Client: My target is an RNA polymerase sigma factor from Bacteroidota, possibly a single domain of it: MTAIEFNTRMLKEQSGLKHFALSLTRNADNAFDLLQDTLVKAISYREKFDEDTNLKAWLFTIMKNTFINNYRRQKKINAMVSQGDEQQLNRAFSQHFYEQSESRLTNKDIIKKIESLDEAYREPFIKYYVGYKYEDIAQQMNLPLGTIKSRIFIARKILMEQLAEYRRN

The starting minibinder, 85 residues long, is: PSDRERVFQYYSQFYVKLLLIYSRFKSEFPEKADELREVRKEAVSRLTSVFQEFEKNGGDPEETKRKFAKIYKIYLNKLKEVISQ

Backbone model:
Amino acid sequence: MTAIEFNTRMLKEQSGLKHFALSLTRNADNAFDLLQDTLVKAISYREKFDEDTNLKAWLFTIMKNTFINNYRRQKKINAMVSQGDEQQLNRAFSQHFYEQSESRLTNKDIIKKIESLDEAYREPFIKYYVGYKYEDIAQQMNLPLGTIKSRIFIARKILMEQLAEYRRN
Amino acid sequence: PSDRERVFQYYSQFYVKLLLIYSRFKSEFPEKADELREVRKEAVSRLTSVFQEFEKNGGDPEETKRKFAKIYKIYLNKLKEVISQ
């Protein structure tokens, strides 16, 4: 099946997927986000789709698994935050960042780079990546919203530059 | 293939192109995720409206394709503007 054929058939299922996403999330905005995440994953996994199987069922399975994984990850992060375990939060972030970057770096290398950040940048960056909103971080740290946004941006730039330099070697 | 099938295929291609660009920019610039999300949401709404208009009123499939392409170009530039702030 060509990429064009797959994309067309996948988008024919959008209405059913949207209804399923709404039943899982019970929130229109969250349902739309889950739908979008599902479509991106389906595109990336296209080569694994067995044409002898039902595409609708395959897509629903991807959406269900995406929802369950997001739910489990959020519960794990919330438990770590409520316990105040900064080292566990750093490890959770390192694993998530490693998976996103498609990098040759190990979890230990990523943790070391995070730990090398000044605390002023590290704390807001970690909180943002584990799911806190800018406004909540600003309130928790008693800092202006603009300061939190700029620190998160700077932290990301520093880490990306360090990771790029490390990959060169 | 019918005119509707051709136009839906065009709709689907531009939808997927937009979605992949959005996903890449969100991954690269997570601090911009809310702004990127709003741009993507508006772009998808515009693409879908053009397809629905074609379904209701008919028209020339190639003219409709050009409408999708124009929408894609506008919103691609808006996504790029968000990440360049």

Where do they meet?

Consultant: On a helical surface of the target. Binder helix 1 lays Phe8, Tyr15, Val16 and Leu19 across a hydrophobic patch that includes target Leu11, Leu39, Val40 and Ile43. Binder Lys26, along with Arg37, Arg40 and Lys41 of helix 2, faces an acidic strip of target Asp29, Asp33 and Asp37. All structures and outcomes here are computed, not measured. Residues belong to the binder unless I call them the target's.

Client: What does p.Ser12Ala do?

Consultant: It is predicted to be harmless. Both side chains rest against target Leu11 from helix 1, so the hydroxyl seems dispensable. The pose shifts, bringing Tyr15 onto target Leu39 and breaking Gln13's hydrogen bond to the target Ile4 backbone. The starting design remains the current lead.

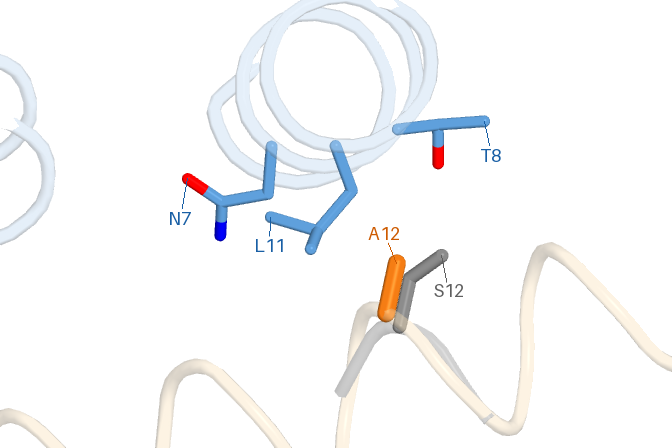
The p.Ser12Ala site, with the old side chain gray, the new one orange, and target Asn7, Thr8 and Leu11 blue. These views use one predicted model apiece and draw its polar contacts as dashes; the description keeps to bonds found in a majority of the models.

Client: And p.Val16His?

Consultant: That is predicted to weaken binding severely. Val16 fits against target Asn7 and Ile43, whereas the histidine design has no reliable placement on the target. A larger, polar ring probably cannot fit this partly hydrophobic spot. Valine stays.

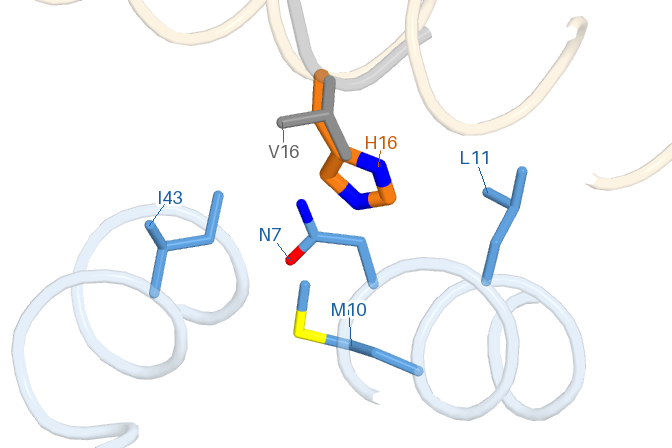
The p.Val16His site with target Asn7, Met10, Leu11 and Ile43.

Client: What about p.Tyr22Phe with p.Glu31Arg?

Consultant: Together they are predicted to strengthen binding, and this design becomes the current lead. One removes a hydroxyl in helix 1 and the other reverses a charge in helix 2, but neither position touches the target consistently, before or after. Elsewhere, Tyr11 gains a hydrogen bond to target Gln14 and Tyr15 reaches target Leu39, while the losses include Lys26's salt bridge to target Asp37. The contacts offer no clear explanation, and neither mutation can be credited alone.

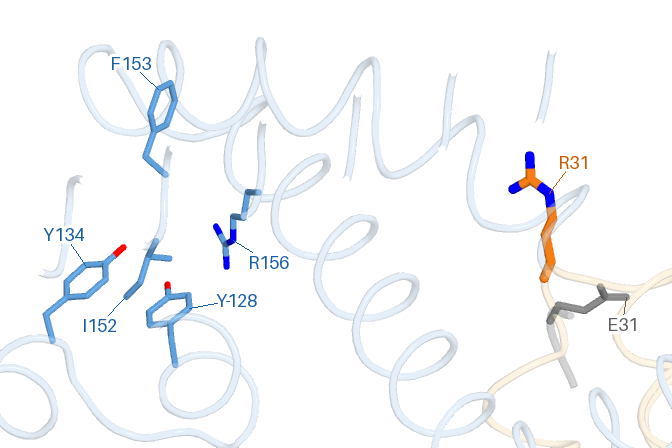
The p.Glu31Arg site with target Tyr128, Tyr134, Ile152, Phe153 and Arg156.

Client: How does p.Gln9Glu fare?

Consultant: Predicted binding is about the same, so glutamine is kept. Either residue leans on target Ile4 from helix 1, suggesting that a similar shape suffices despite the added charge.

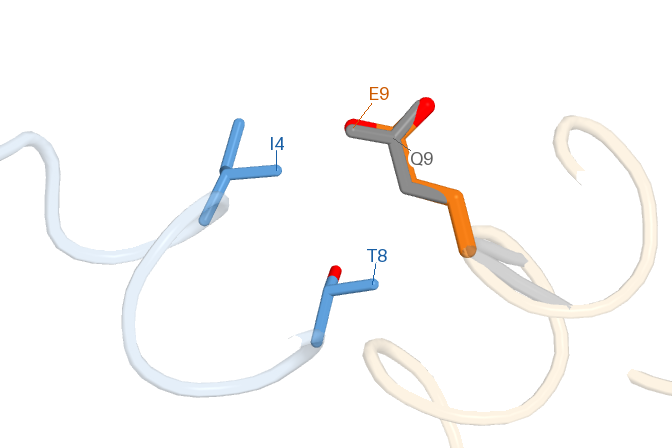
The p.Gln9Glu site with target Ile4 and Thr8, the old binder overlaid on the new pose.

Client: And p.Phe8Val?

Consultant: It is predicted to be harmful, and Phe8 stays. The ring spans target Thr8, Leu11 and Lys12, while valine only grazes that threonine. Ser12 also loses target Leu11, and Tyr11 its hydrogen bond to target Gln14. Valine seems too short to cover this surface.

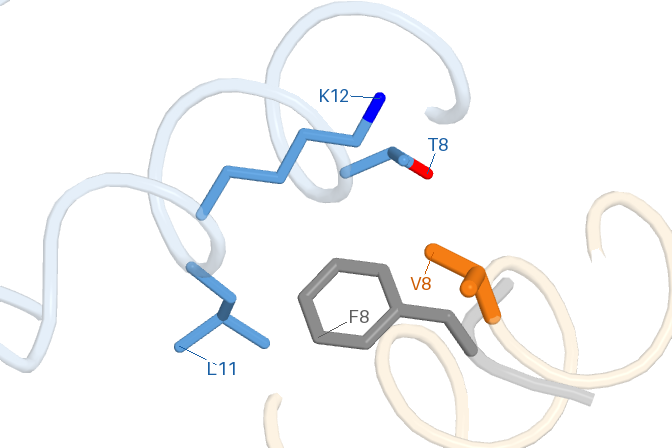
The p.Phe8Val site with target Thr8, Leu11 and Lys12.

Client: Suppose the design carries p.Arg37Ile and p.Arg40Ile?

Consultant: The pair is predicted to be harmless, and the current lead stands. Arg37 only brushes target Asp33 in that lead, and Ile37 settles against it. Position 40 trades a salt bridge with target Asp33 and contact with target Gln36 for hydrophobic contact with target Phe32. The pose shifts and Lys26 regains target Asp37, so gains and losses may cancel.

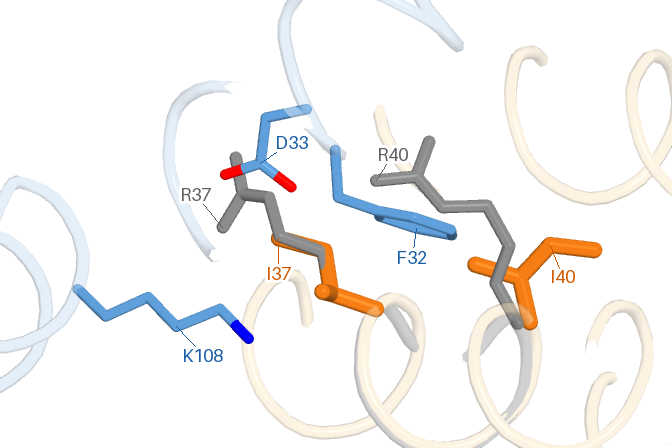
The p.Arg37Ile and p.Arg40Ile sites with target Phe32, Asp33 and Lys108, the old binder overlaid on the new pose.

Client: What about p.Arg40Tyr with p.Val44Ile?

Consultant: Little change in binding is predicted, and neither is adopted. Tyr40 gives up the salt bridge but lies against target Phe32 and Gln36, hydrogen bonding to the latter. A turn along helix 2, Ile44 loses valine's contact with target Phe32. Lys26 recovers its salt bridge, but Tyr11 and Tyr15 each lose a hydrogen bond, which looks like another even exchange.

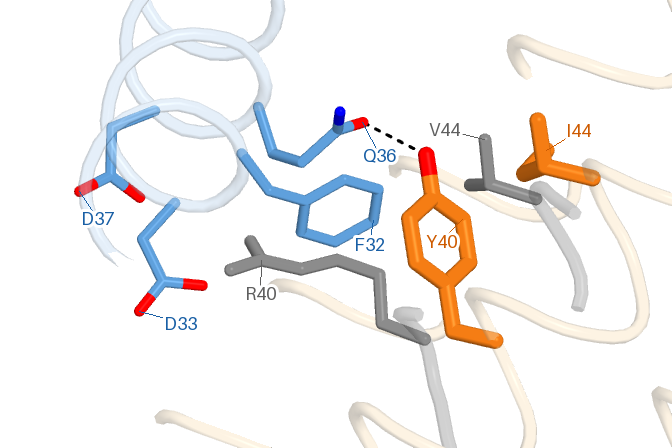
The p.Arg40Tyr and p.Val44Ile sites with target Phe32, Asp33, Gln36 and Asp37.

Client: And p.Arg40Met alone?

Consultant: This mutation is predicted to be helpful and joins the current lead. Methionine exchanges arginine's contacts with target Asp33 and Gln36 for the ring of target Phe32. In the shifted pose, Phe22 meets target Gln36, Lys26 pairs with target Asp37 and Arg37 touches target Asp29, though Leu20 and Val44 each lose a contact. Isoleucine and tyrosine also reach target Phe32, so that contact cannot be the whole explanation. Flexible methionine may fit better, or their partner mutations may mask a benefit.

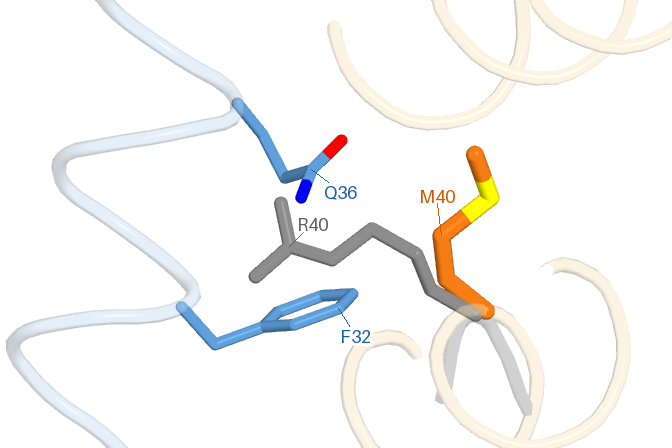
The p.Arg40Met site with target Phe32 and Gln36, the old binder overlaid on the new pose.

Client: What does p.Val44Met do?

Consultant: It leaves predicted binding essentially unchanged. Val44 now only skims target Gln14, and methionine finds no lasting partner, so the position appears peripheral. Valine remains.

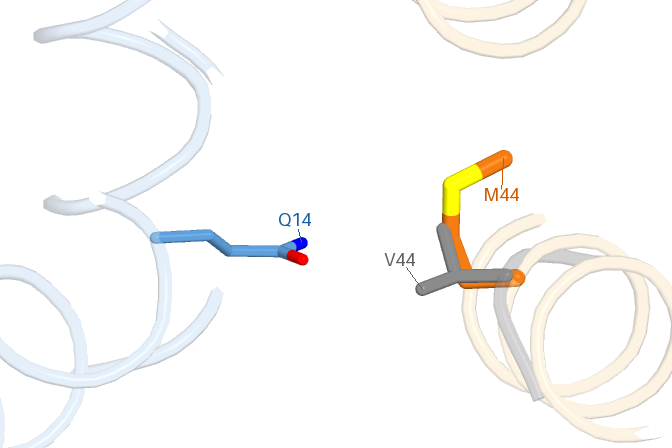
The p.Val44Met site with target Gln14.

Client: How about p.Ser12Asp with p.Tyr15Leu?

Consultant: They are predicted to weaken binding greatly, and both are dropped. In the current lead, Ser12 sits against target Leu11, while Tyr15 contacts target Leu11, Gln14 and Leu39 and hydrogen bonds to target Gln14 and Gln36. The mutated design has no trustworthy pose. Leucine cannot make those hydrogen bonds, and aspartate would put a charge beside a hydrophobic residue. Either or both could be responsible.

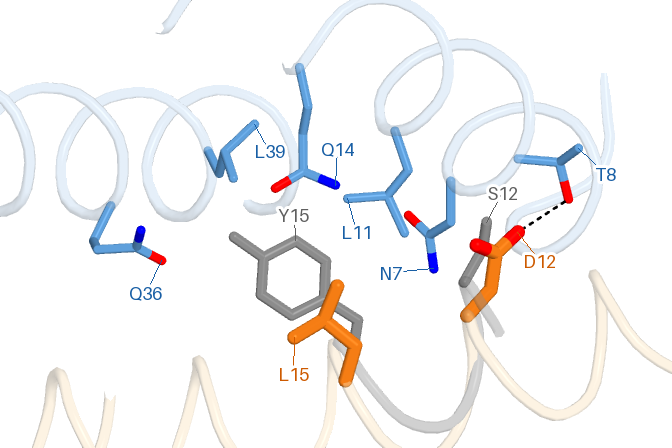
The p.Ser12Asp and p.Tyr15Leu sites with target Asn7, Thr8, Leu11, Gln14, Gln36 and Leu39.

Client: What happens with the reversion p.Arg31Glu?

Consultant: It is predicted to be harmless, though the current lead keeps Arg31. Neither residue holds a contact with the target. This hints that the earlier paired gain owes more to p.Tyr22Phe, although the background now includes Met40.

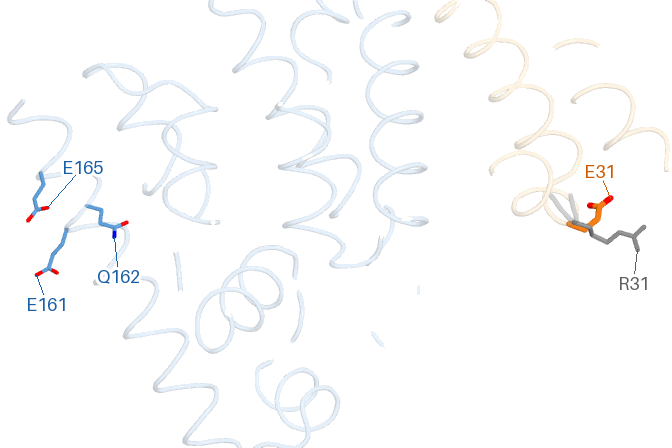
The p.Arg31Glu site with target Glu161, Gln162 and Glu165.

Client: And p.Lys41Gln?

Consultant: Binding is expected to stay about level, so Lys41 is retained. Glutamine replaces the salt bridge to target Asp29 with a hydrogen bond and still lies against target Phe32. Val44 regains that ring, and Glu38 no longer sits near the like charge of target Asp29, which may offset the lost ion pair.

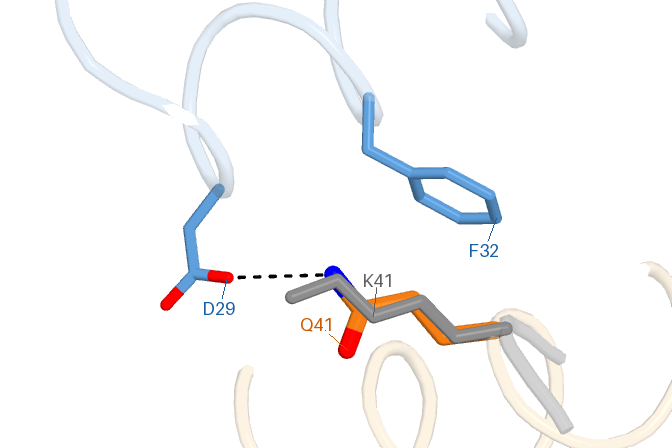
The p.Lys41Gln site with target Asp29 and Phe32.

Client: What about p.Lys26Glu with p.Glu38Asp?

Consultant: This combination is predicted to be very harmful and is not carried forward. Lys26's salt bridge to target Asp37 disappears, and neither new residue engages the target. The pose shifts, separating Phe22 from target Gln36 and Arg37 from target Asp29. Shortening Glu38 in helix 2 removes a close approach to that same aspartate, so repulsion between Glu26 and the acidic strip seems the likelier cause, but the pair cannot settle this.

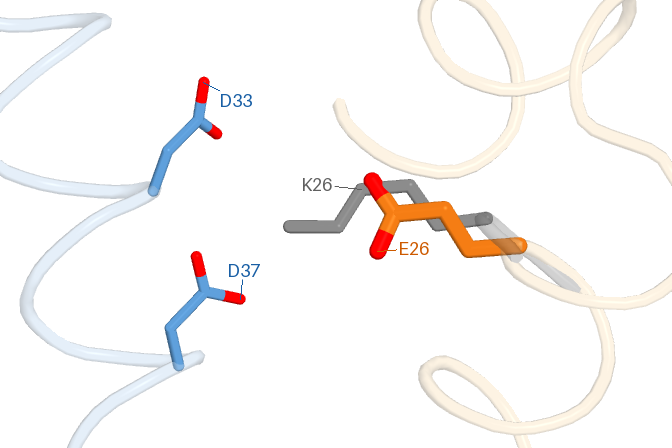
The p.Lys26Glu site with target Asp33 and Asp37.

Client: How does p.Glu38Lys fare?

Consultant: It is predicted to be neutral, and Glu38 stays. Lysine removes the negative charge near target Asp29 but forms no stable contact of its own. That repulsion apparently costs little.

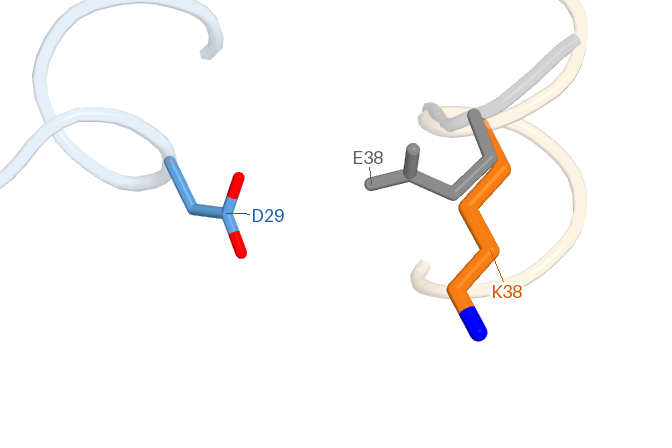
The p.Glu38Lys site with target Asp29.

Client: And p.Phe22Ile with p.Arg31Glu?

Consultant: Predicted binding hardly moves, so the current lead holds. Ile22 loses the ring's contact with target Gln36, and position 31 still has no consistent partner. Neither Phe22 nor Arg31 seems essential. Perhaps the earlier gain comes from removing tyrosine's hydroxyl, though no design tests that alone.

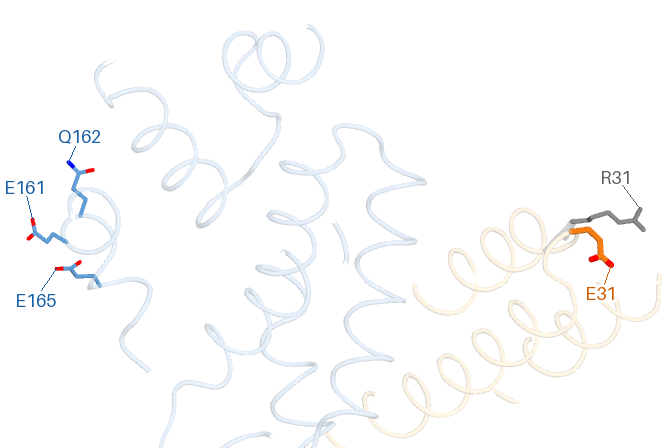
The p.Arg31Glu site with target Glu161, Gln162 and Glu165.

Client: Which design is best overall?

Consultant: The one carrying p.Tyr22Phe, p.Glu31Arg and p.Arg40Met. Its interface is modelled with confidence, and it is predicted to bind far better than the start. Its sequence is: PSDRERVFQYYSQFYVKLLLIFSRFKSEFPRKADELREVMKEAVSRLTSVFQEFEKNGGDPEETKRKFAKIYKIYLNKLKEVISQ

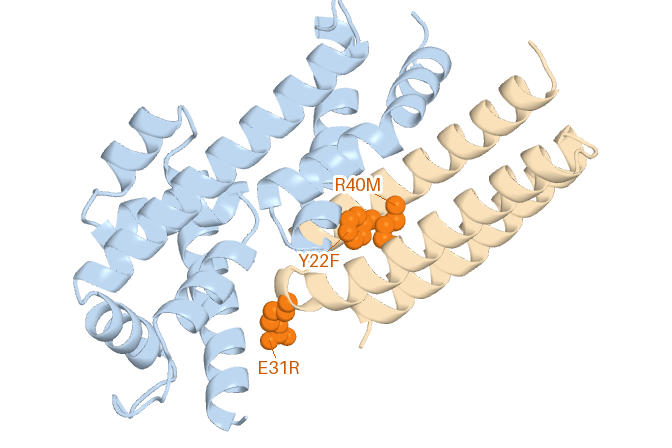
The whole final complex, with the target pale blue, the binder pale orange, and the side chains from p.Tyr22Phe, p.Glu31Arg and p.Arg40Met as orange spheres.

Client: So what does this target want from a binder?

Consultant: The predictions favor a helix that fits the target's hydrophobic patch closely: a large aromatic at position 8, a small neutral residue at 12, tyrosine at 15 for both packing and hydrogen bonds, and a compact hydrophobic residue at 16. Leu19 and Ser23 also cover target Val40, though neither is varied here. Beside target Phe32, methionine is favored at 40. Along the acidic strip, Lys26, Arg37 and Lys41 supply salt bridges, although designs with an uncharged residue at 37 or 41 hold up. Positions 9, 31, 38 and 44 look tolerant, and 22 accepts phenylalanine or isoleucine.

The predictions argue against shrinking Phe8 or placing histidine at 16. On the evidence of paired mutations only, they also disfavor aspartate at 12 with leucine at 15, and glutamate at 26 with aspartate at 38.